# Antibody Fv design against cingulin

The target is cingulin from Streptococcus sanguinis, possibly a single domain: MLDRKERQKLDDAHDLRLKQFFRAEVILDSRMEEFEQHSHGLMEKVMEAFRAVPDASASPYLYKLEENLHDYRKEYNGMIDDILEQRYHENRSYYQKLDEK

Starting Fv, numbered sequentially along each chain: VH: EVQLEQSGAELMKPGASVKISCKATGYDSRGRYMEWIKQRPGHSLEWIGEIGPIFGFAYYNEKVKGKVTFTADASSNTAYMQLSSLTSEDSAVYYCARTRGGLAYWGQGTTLTVSS VL: DIELTQSPATLSVTPGDSVSLSCRASQSVSNRLHWYQQKSHESPRLLIKYATQSVSGIPSRFSGSGSGTDFTLSINSVETEDFGVYFCQQDYSITETFGGGTKLDIK

The predicted pose of the binder on its target:
């Protein structure tokens, strides 16, 4: 059984690590949202620019922008998955320590 | 963890339109897209496309261009798929899904039957 | 589109047998190849992600190998609950695709 000071120290460390995971997730969500919005805004600008140029196609440039956005989303999904896995292990470790005497 | 609940089975006539819903509950990152998959009886799975919940950007399999429209309501965590100008080829089970690595979370499926 | 070809189309085995299911991609998908099981009247279930990685809650008798274009799902000592259809799927390209499936039947 953990004494009061040892238990408080364990709880404070656990709470800190959970807050760090949450902050990282919020940052990644914000960066994904910014990149997505920027990418679509750029696509609109490209379409507008090519509207004034008959006989030219915007399609190659739009496909490239779409590929970049999807690649960025793959990285975002991987990083979020890593954070969720680390949170799972942190919770498991914390409750195992609470069960030890 | 994430749970996906789809709207119930639909019986429709050719030429009609239908809207299938998929509500997400449980913890998930707000940046994840909702995937939509079709499965005709006796056939494999077919990716229809995906929609982002925040800005509503949607990406479609070219094979369904003009047939399918995705929408999303971020406040209710619900995504929608509308199929228009229904034919017997649209009779299938439709799934929503979400990734965690692969497609880790699946809705229960919505059976659509289009009969004359 | 990246075509995924699964073989064999049907595989009949006795419980206790060990089996391998093949998925071949028409071009490299790196490690972005995932395996699913689907039983009658059920949604698919993710078995293996990223070609080789285990999924929480999936029995350890399921394993995956391969990269690039040639992928294998292995089931060590098949159990009666394992009968059903197995699909591979790639999400390397923007347009995702599934294989045609391999049906695992009781011999």
């Amino acid at each position: 059984m953990l004494d009061r000071k040892e238990r408080q120290k364990l709880d404070d460390a656990h709470d800190l690590r959970l807050k760090q995971f949450f902050r990282a997730e919020v940052i990644l969500d914000s960066r994904m949202e910014e990149f997505e919005q920027h990418s679509h805004g750029l696509m609109e600008k490209v379409m507008e620019a090519f509207r004034a140029v008959p006989d030219a196609s915007a399609s190659p440039y739009l496909y490239k922008l779409e590929e970049n956005l999807h690649d960025y989303r793959k990285e975002y999904n991987g990083m979020i998955d890593d954070i969720l896995e680390q949170r799972y292990h942190e919770n498991r470790s914390y409750y195992q320590k609470l069960d030890e005497k | 963890e994430v749970q996906l609940e789809q709207s119930g089975a639909e019986l429709m006539k050719p030429g009609a339109s239908v809207k299938i819903s998929c509500k997400a509950t449980g913890y998930d990152s707000r940046g994840r897209y909702m995937e939509w998959i079709k499965q005709r009886p006796g056939h494999s799975l077919e990716w229809i496309g995906e929609i982002g919940p925040i800005f509503g950007f949607a990406y479609y399999n070219e094979k369904v261009k003009g047939k399918v429209t995705f929408t999303a309501d971020a406040s209710s965590n619900t995504a929608y798929m509308q199929l228009s100008s229904l034919t017997s080829e649209d009779s299938a089970v439709y799934y929503c899904a979400r990734t965690r690595g692969g497609l880790a979370y699946w809705g229960q499926g919505t059976t659509l039957t289009v009969s004359s | 589109d990246i075509e995924l070809t699964q073989s064999p189309a049907t595989l009949s085995v006795t419980p206790g047998d060990s089996v391998s299911l093949s998925c071949r991609a028409s071009q490299s998908v790196s490690n972005r190849l995932h395996w699913y099981q689907q039983k009658s009247h059920e949604s698919p279930r993710l078995l293996i992600k990223y070609a080789t990685q285990s999924v929480s809650g999936i029995p350890s008798r399921f394993s995956g190998s391969g990269s690039g274009t040639d992928f294998t799902l292995s089931i060590n000592s098949v159990e009666t609950e394992d009968f059903g259809v197995y699909f591979c799927q790639q999400d390397y390209s923007i347009t995702e695709t599934f294989g045609g499936g391999t049906k695992l039947d009781i011999k």

All structures and binding outcomes here are computed, not measured, and reflect how a model rates each variant's predicted interface.

## Candidate 1

VH changes F to Y at position 57 in CDR-H2, where the phenylalanine rests against target E36 and H40. The candidate ranks better and becomes the template. Y57 keeps the same partners, so the contacts do not explain the gain, though a hydroxyl may suit these polar surroundings.

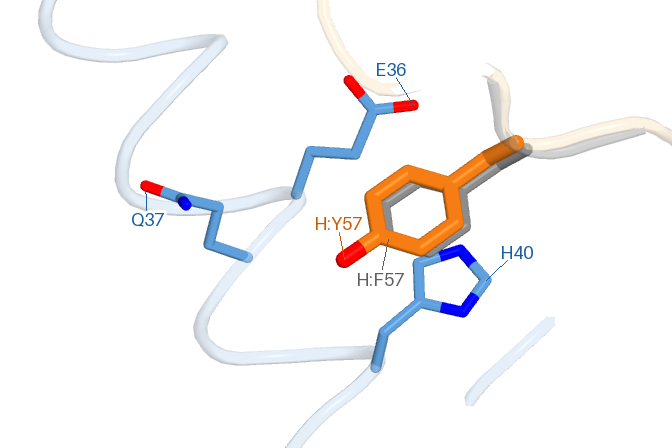
VH F to Y at position 57 beside target E36, Q37 and H40, with the old side chain gray, the new one orange and target residues blue. Throughout, dashed lines are the polar contacts of just the one model drawn; the description keeps to bonds found in a majority of the models.

## Candidate 2

CDR-H1 of VH takes G to V at position 31 and Y to D at position 33. The G31 backbone hydrogen-bonds to target Y76, while Y33 hydrogen-bonds to target E36 and leans on R73. Predicted affinity decreases sharply, and both changes are dropped. No reliable pose emerges. Aspartate may repel target E36, or valine may strain the loop.

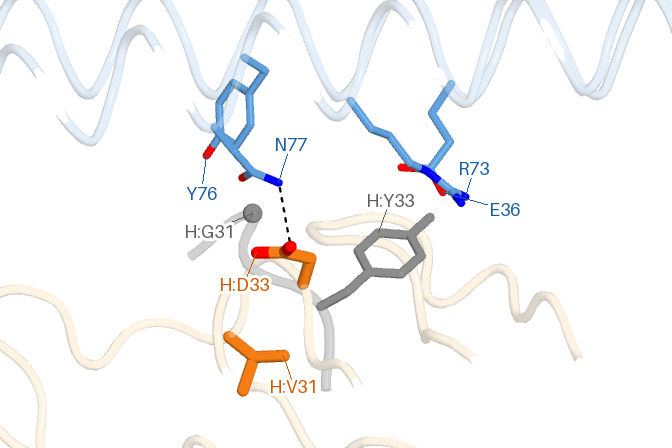
VH G to V at position 31 and Y to D at position 33, with target E36, R73, Y76 and N77.

## Candidate 3

VH changes Y to D at position 27 in CDR-H1 and Y to M at position 57. Y27 hydrogen-bonds to target E25 and touches L84 and R87; Y57 meets target E36 and H40. The pair ranks far worse, so the template stays. The model cannot place this Fv with confidence. Losing either ring could matter, as could putting an acid near target E25.

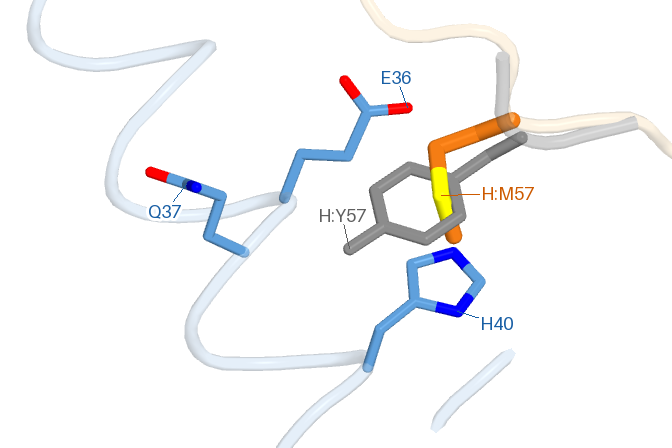
VH Y to M at position 57, overlaid on the template's pose, with target E36, Q37 and H40.

## Candidate 4

VH takes Y to L at position 27 and, in CDR-H3, R to K at position 100. Y27 contacts target E25, L84 and R87, and R100 lies along target D81 and L84. The combination is predicted to diminish binding greatly and is discarded. Its pose is uncertain. Hydrophobicity and charge are retained, so side-chain shape or hydrogen bonding may matter at one or both sites.

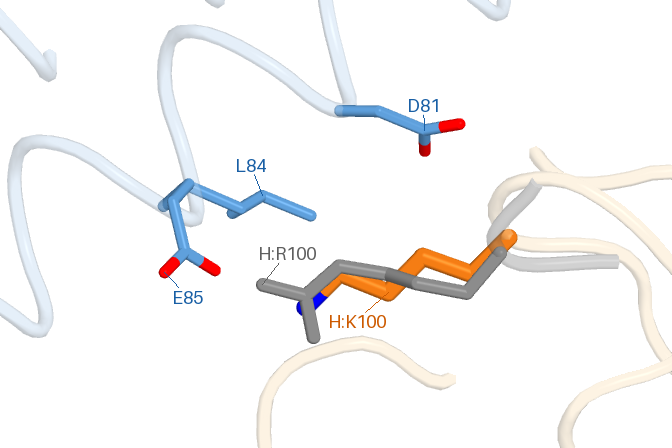
VH R to K at position 100, overlaid on the template's pose, with target D81, L84 and E85.

## Candidate 5

VL changes Y to K at position 92 in CDR-L3, where the backbone hydrogen-bonds to target K74. The candidate ranks worse and is not kept. K92 only grazes target H70 and D71, and the pose shifts. VH R32 gains salt bridges to target E25 and D29, but VH Y27 leaves target E25 and VH S29 leaves target I80. The losses apparently outweigh the gains.

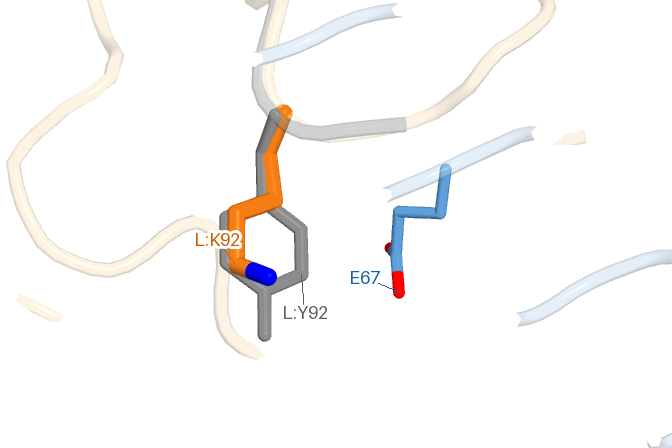
VL Y to K at position 92 near target E67, with the template overlaid on the new pose.

## Candidate 6

The changes in VH are Y to K at position 27 and F to H at position 55 in CDR-H2. Y27 sits against target E25, L84 and R87, and F55 against target E33 and Q37. Predicted affinity decreases steeply, leaving the template in place. There is no dependable pose to inspect, but reduced nonpolar contact at either site is a possible cause.

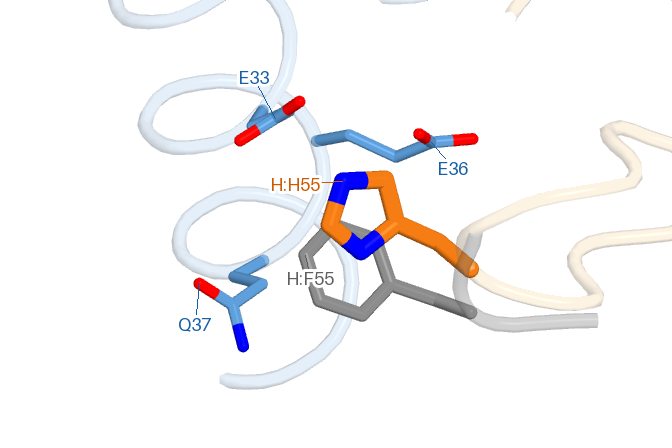
VH F to H at position 55, overlaid on the template's pose, with target E33, E36 and Q37.

## Candidate 7

VH changes S to T at position 29 in CDR-H1 and Y to F at position 57. S29 hydrogen-bonds to target E25 and touches I80; Y57 contacts target E36 and H40. This ranks far worse and is dropped, with no trustworthy pose. Restoring F57 merely undoes the smaller gain of candidate 1, which suggests that threonine's extra methyl also costs something, perhaps through crowding.

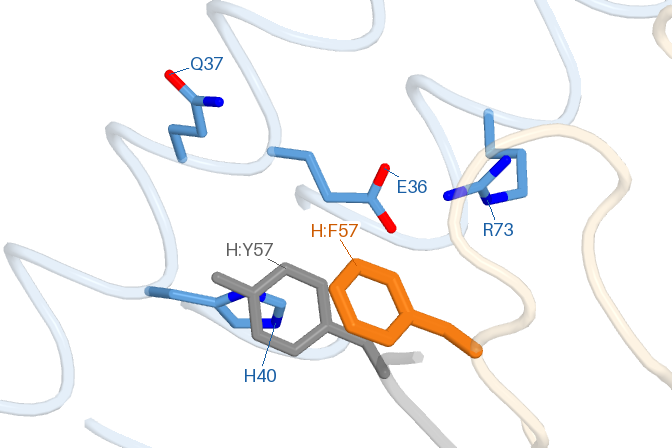
VH Y to F at position 57, with target E36, Q37, H40 and R73.

## Candidate 8

VH takes Y to F at position 27, and VL takes S to R at position 93 in CDR-L3. Y27 contacts target E25, L84 and R87, while the S93 backbone hydrogen-bonds to target H70. Predicted affinity is essentially unchanged, and the template stays. F27 keeps only target L84, R93 brushes target E67, and VH R100 gains a salt bridge to target E85. The Y27 hydroxyl seems dispensable here, although the new bridge could mask a cost.

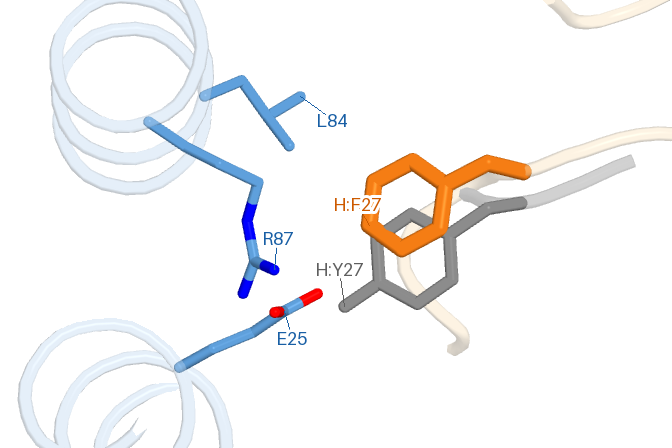
VH Y to F at position 27, with target E25, L84 and R87.

## Candidate 9

VL changes I to P at position 94, a CDR-L3 residue nestled against target E66, E67 and H70. This is predicted to diminish binding severely and is not carried forward. The model finds no convincing pose. Proline probably gives up isoleucine's contact surface, and its constrained backbone may distort the loop.

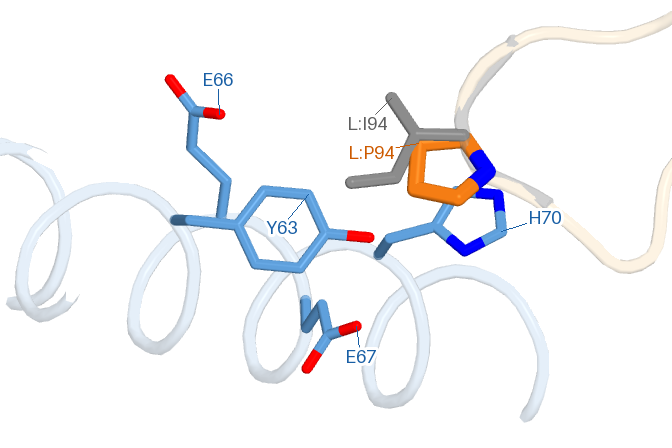
VL I to P at position 94, overlaid on the template's pose, with target Y63, E66, E67 and H70.

## Candidate 10

VH changes Y to L at position 59 in CDR-H2, and VL changes D to L at position 91 in CDR-L3. Y59 touches and hydrogen-bonds to target H40; D91 lightly contacts target H70 and K74. The candidate ranks far worse and is set aside. Its placement is unreliable. Leucine supplies neither a hydroxyl for target H40 nor a negative charge near K74, and either loss could contribute.

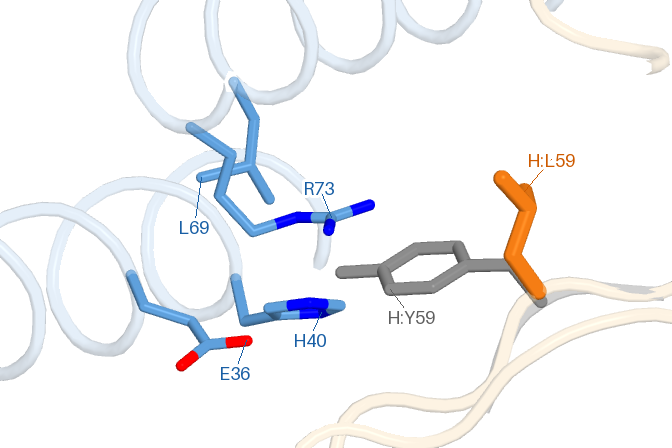
VH Y to L at position 59, overlaid on the template's pose, with target E36, H40, L69 and R73.

## Candidate 11

VH takes T to S at position 99 in CDR-H3, where threonine just reaches target N77. The ranking holds about level, so the template remains. S99 makes no consistent target contact. VH R30 gains a salt bridge to target D29, while VH G31 loses its hydrogen bond to target Y76. The threonine methyl seems to contribute little in this pose.

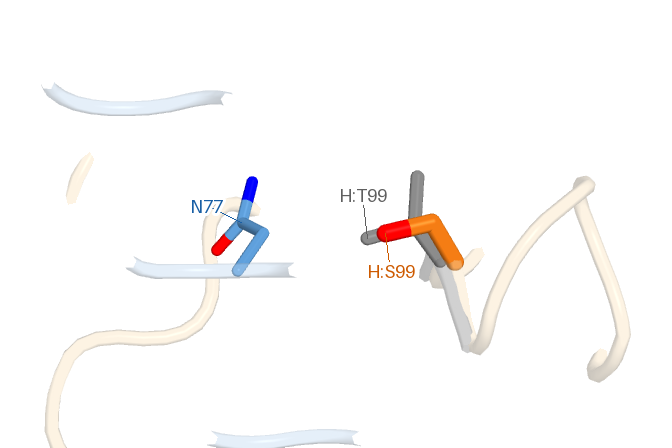
VH T to S at position 99, with target N77.

## Candidate 12

CDR-H2 of VH takes P to F at position 53 and I to F at position 54. P53 has no lasting target contact, and I54 skims target E33. Predicted affinity increases, making this the new template.

F54 lies against target D29, M32 and E33, while F53 still has no regular partner. The pose shifts, adding salt bridges from VH D28, R30 and R32 to target R87, D29 and E25, respectively. VH Y27 leaves target E25, and VH S29 leaves target I80. The F54 ring plausibly covers the methionine and nearby side-chain carbons, but replacing proline may also reshape the loop, so neither change earns sole credit.

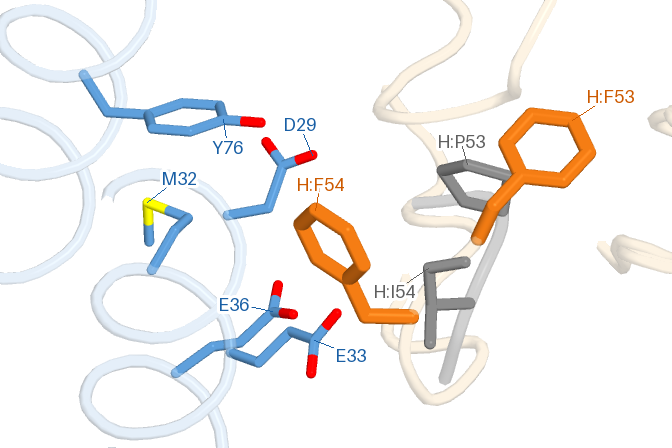
VH P to F at position 53 and I to F at position 54, with target D29, M32, E33, E36 and Y76.

## Candidate 13

VH changes R to I at position 32 in CDR-H1. The arginine forms salt bridges with target E25 and D29, hydrogen-bonds to Y76 and rests on Y76 and I80. A large decrease in predicted affinity follows, and R32 is retained. No credible pose is found, probably because a short, uncharged branch cannot replace arginine's reach and polar network.

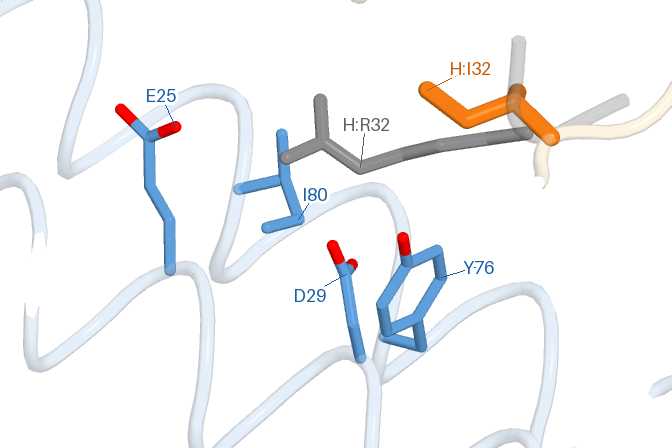
VH R to I at position 32, with target E25, D29, Y76 and I80.

## Candidate 14

VH takes F to N at position 55, and VL takes Y to K at position 92. F55 lies against target E33 and Q37, and the Y92 backbone now hydrogen-bonds to target H70. The pair is predicted to boost binding and becomes the template.

N55 hydrogen-bonds to target E36 and the E33 backbone, while K92 only brushes target H70 and D71. VH E50 gains a salt bridge to target K74, VH F54 reaches target Y76, and VH Y57 hydrogen-bonds to target Q37, though VH R100 loses its packing against target D81. Asparagine's amide may suit this polar patch. K92 alone ranks worse in candidate 5, but on a different template, so its role here is unresolved.

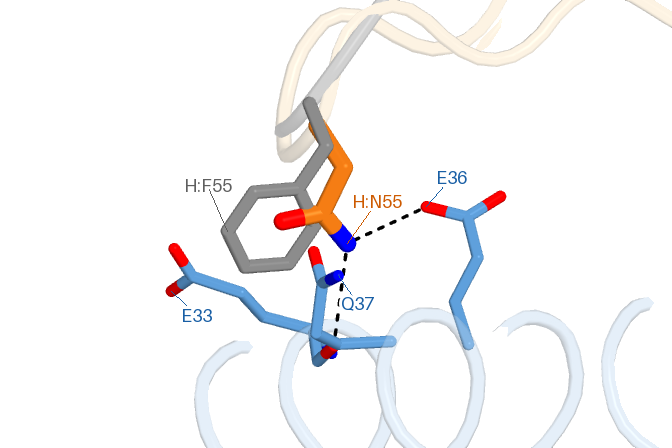
VH F to N at position 55, with target E33, E36 and Q37.

## Candidate 15

VH changes T to E at position 99, and VL changes Q to E at position 53 in CDR-L2. T99 rests on target N77; Q53 has no stable target contact. The candidate ranks about the same and is not adopted. E99 forms a salt bridge with target K74 and a hydrogen bond with N77, while E53 stays unengaged. VH E50 and R100 lose their bridges to target K74 and E85, respectively, so gains and losses may cancel.

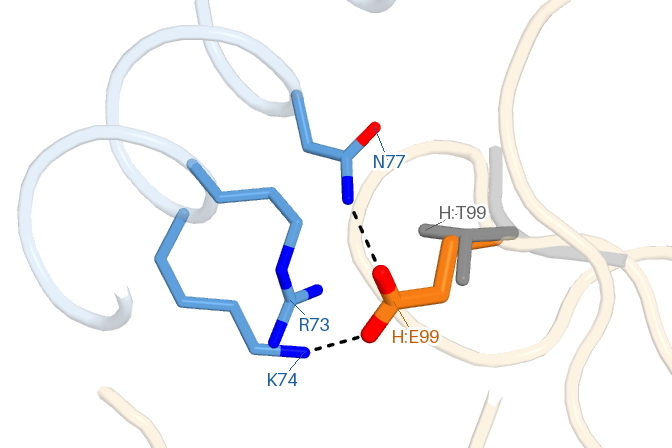
VH T to E at position 99, with target R73, K74 and N77.

## Candidate 16

VH takes R to K at position 30 in CDR-H1, alongside VL Q to E at position 53. R30 forms a salt bridge with target D29, and Q53 lacks a regular target partner. Predicted affinity holds roughly steady, and the template is kept. K30 preserves the bridge, E53 remains unengaged, and VH D28 no longer sits close to the like-charged target E25. Either positive side chain appears adequate at position 30.

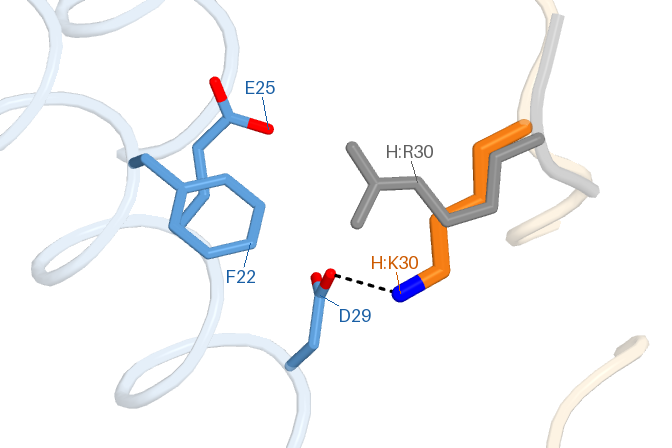
VH R to K at position 30, with target F22, E25 and D29.

## Final design and what the target wants

Candidate 14 is the overall best, ranking far better than the start with a confidently predicted interface. It carries VH F53, F54, N55 and Y57, plus VL K92.

Final sequence: VH: EVQLEQSGAELMKPGASVKISCKATGYDSRGRYMEWIKQRPGHSLEWIGEIGFFNGYAYYNEKVKGKVTFTADASSNTAYMQLSSLTSEDSAVYYCARTRGGLAYWGQGTTLTVSS VL: DIELTQSPATLSVTPGDSVSLSCRASQSVSNRLHWYQQKSHESPRLLIKYATQSVSGIPSRFSGSGSGTDFTLSINSVETEDFGVYFCQQDKSITETFGGGTKLDIK

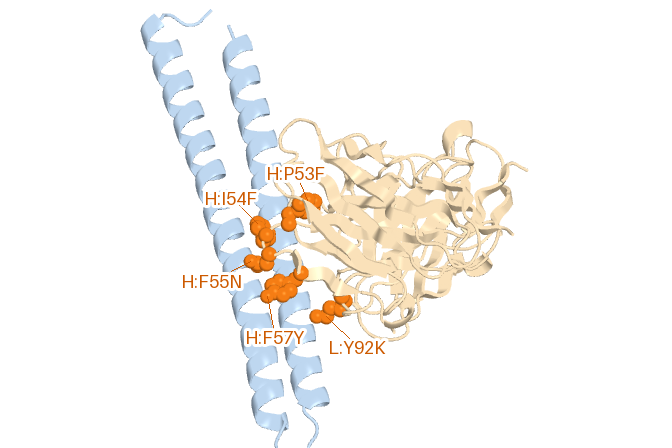
The whole final complex, with the target pale blue, the binder pale orange and side chains that differ from the start as orange spheres.

The predictions favor complementary charges and aromatic contacts along this helical surface. Basic residues face its acids: VH R32 at target E25 and D29, arginine or lysine at VH 30 beside target D29, and VH R100 and VL K49 at target D81 and E85. Acidic VH E35, VH E50 and VL E96 surround target K74, where an additional acid brings no evident gain.

In CDR-H2, the favored VH combination is F53 with F54, the latter over target M32, followed by a small hydrogen-bonding residue at 55 and tyrosines at 57 and 59 by target E36 and H40. VH Y33 adds a ring and hydroxyl at target E36, and VL I94 supplies nonpolar bulk at target Y63, E66, E67 and H70.

The predictions most clearly disfavor isoleucine at VH 32 and proline at VL 94. Evidence from paired changes, which is less certain, argues against removing the rings at VH 27, 33, 57 and 59, or replacing VH S29, G31, R100 or VL D91.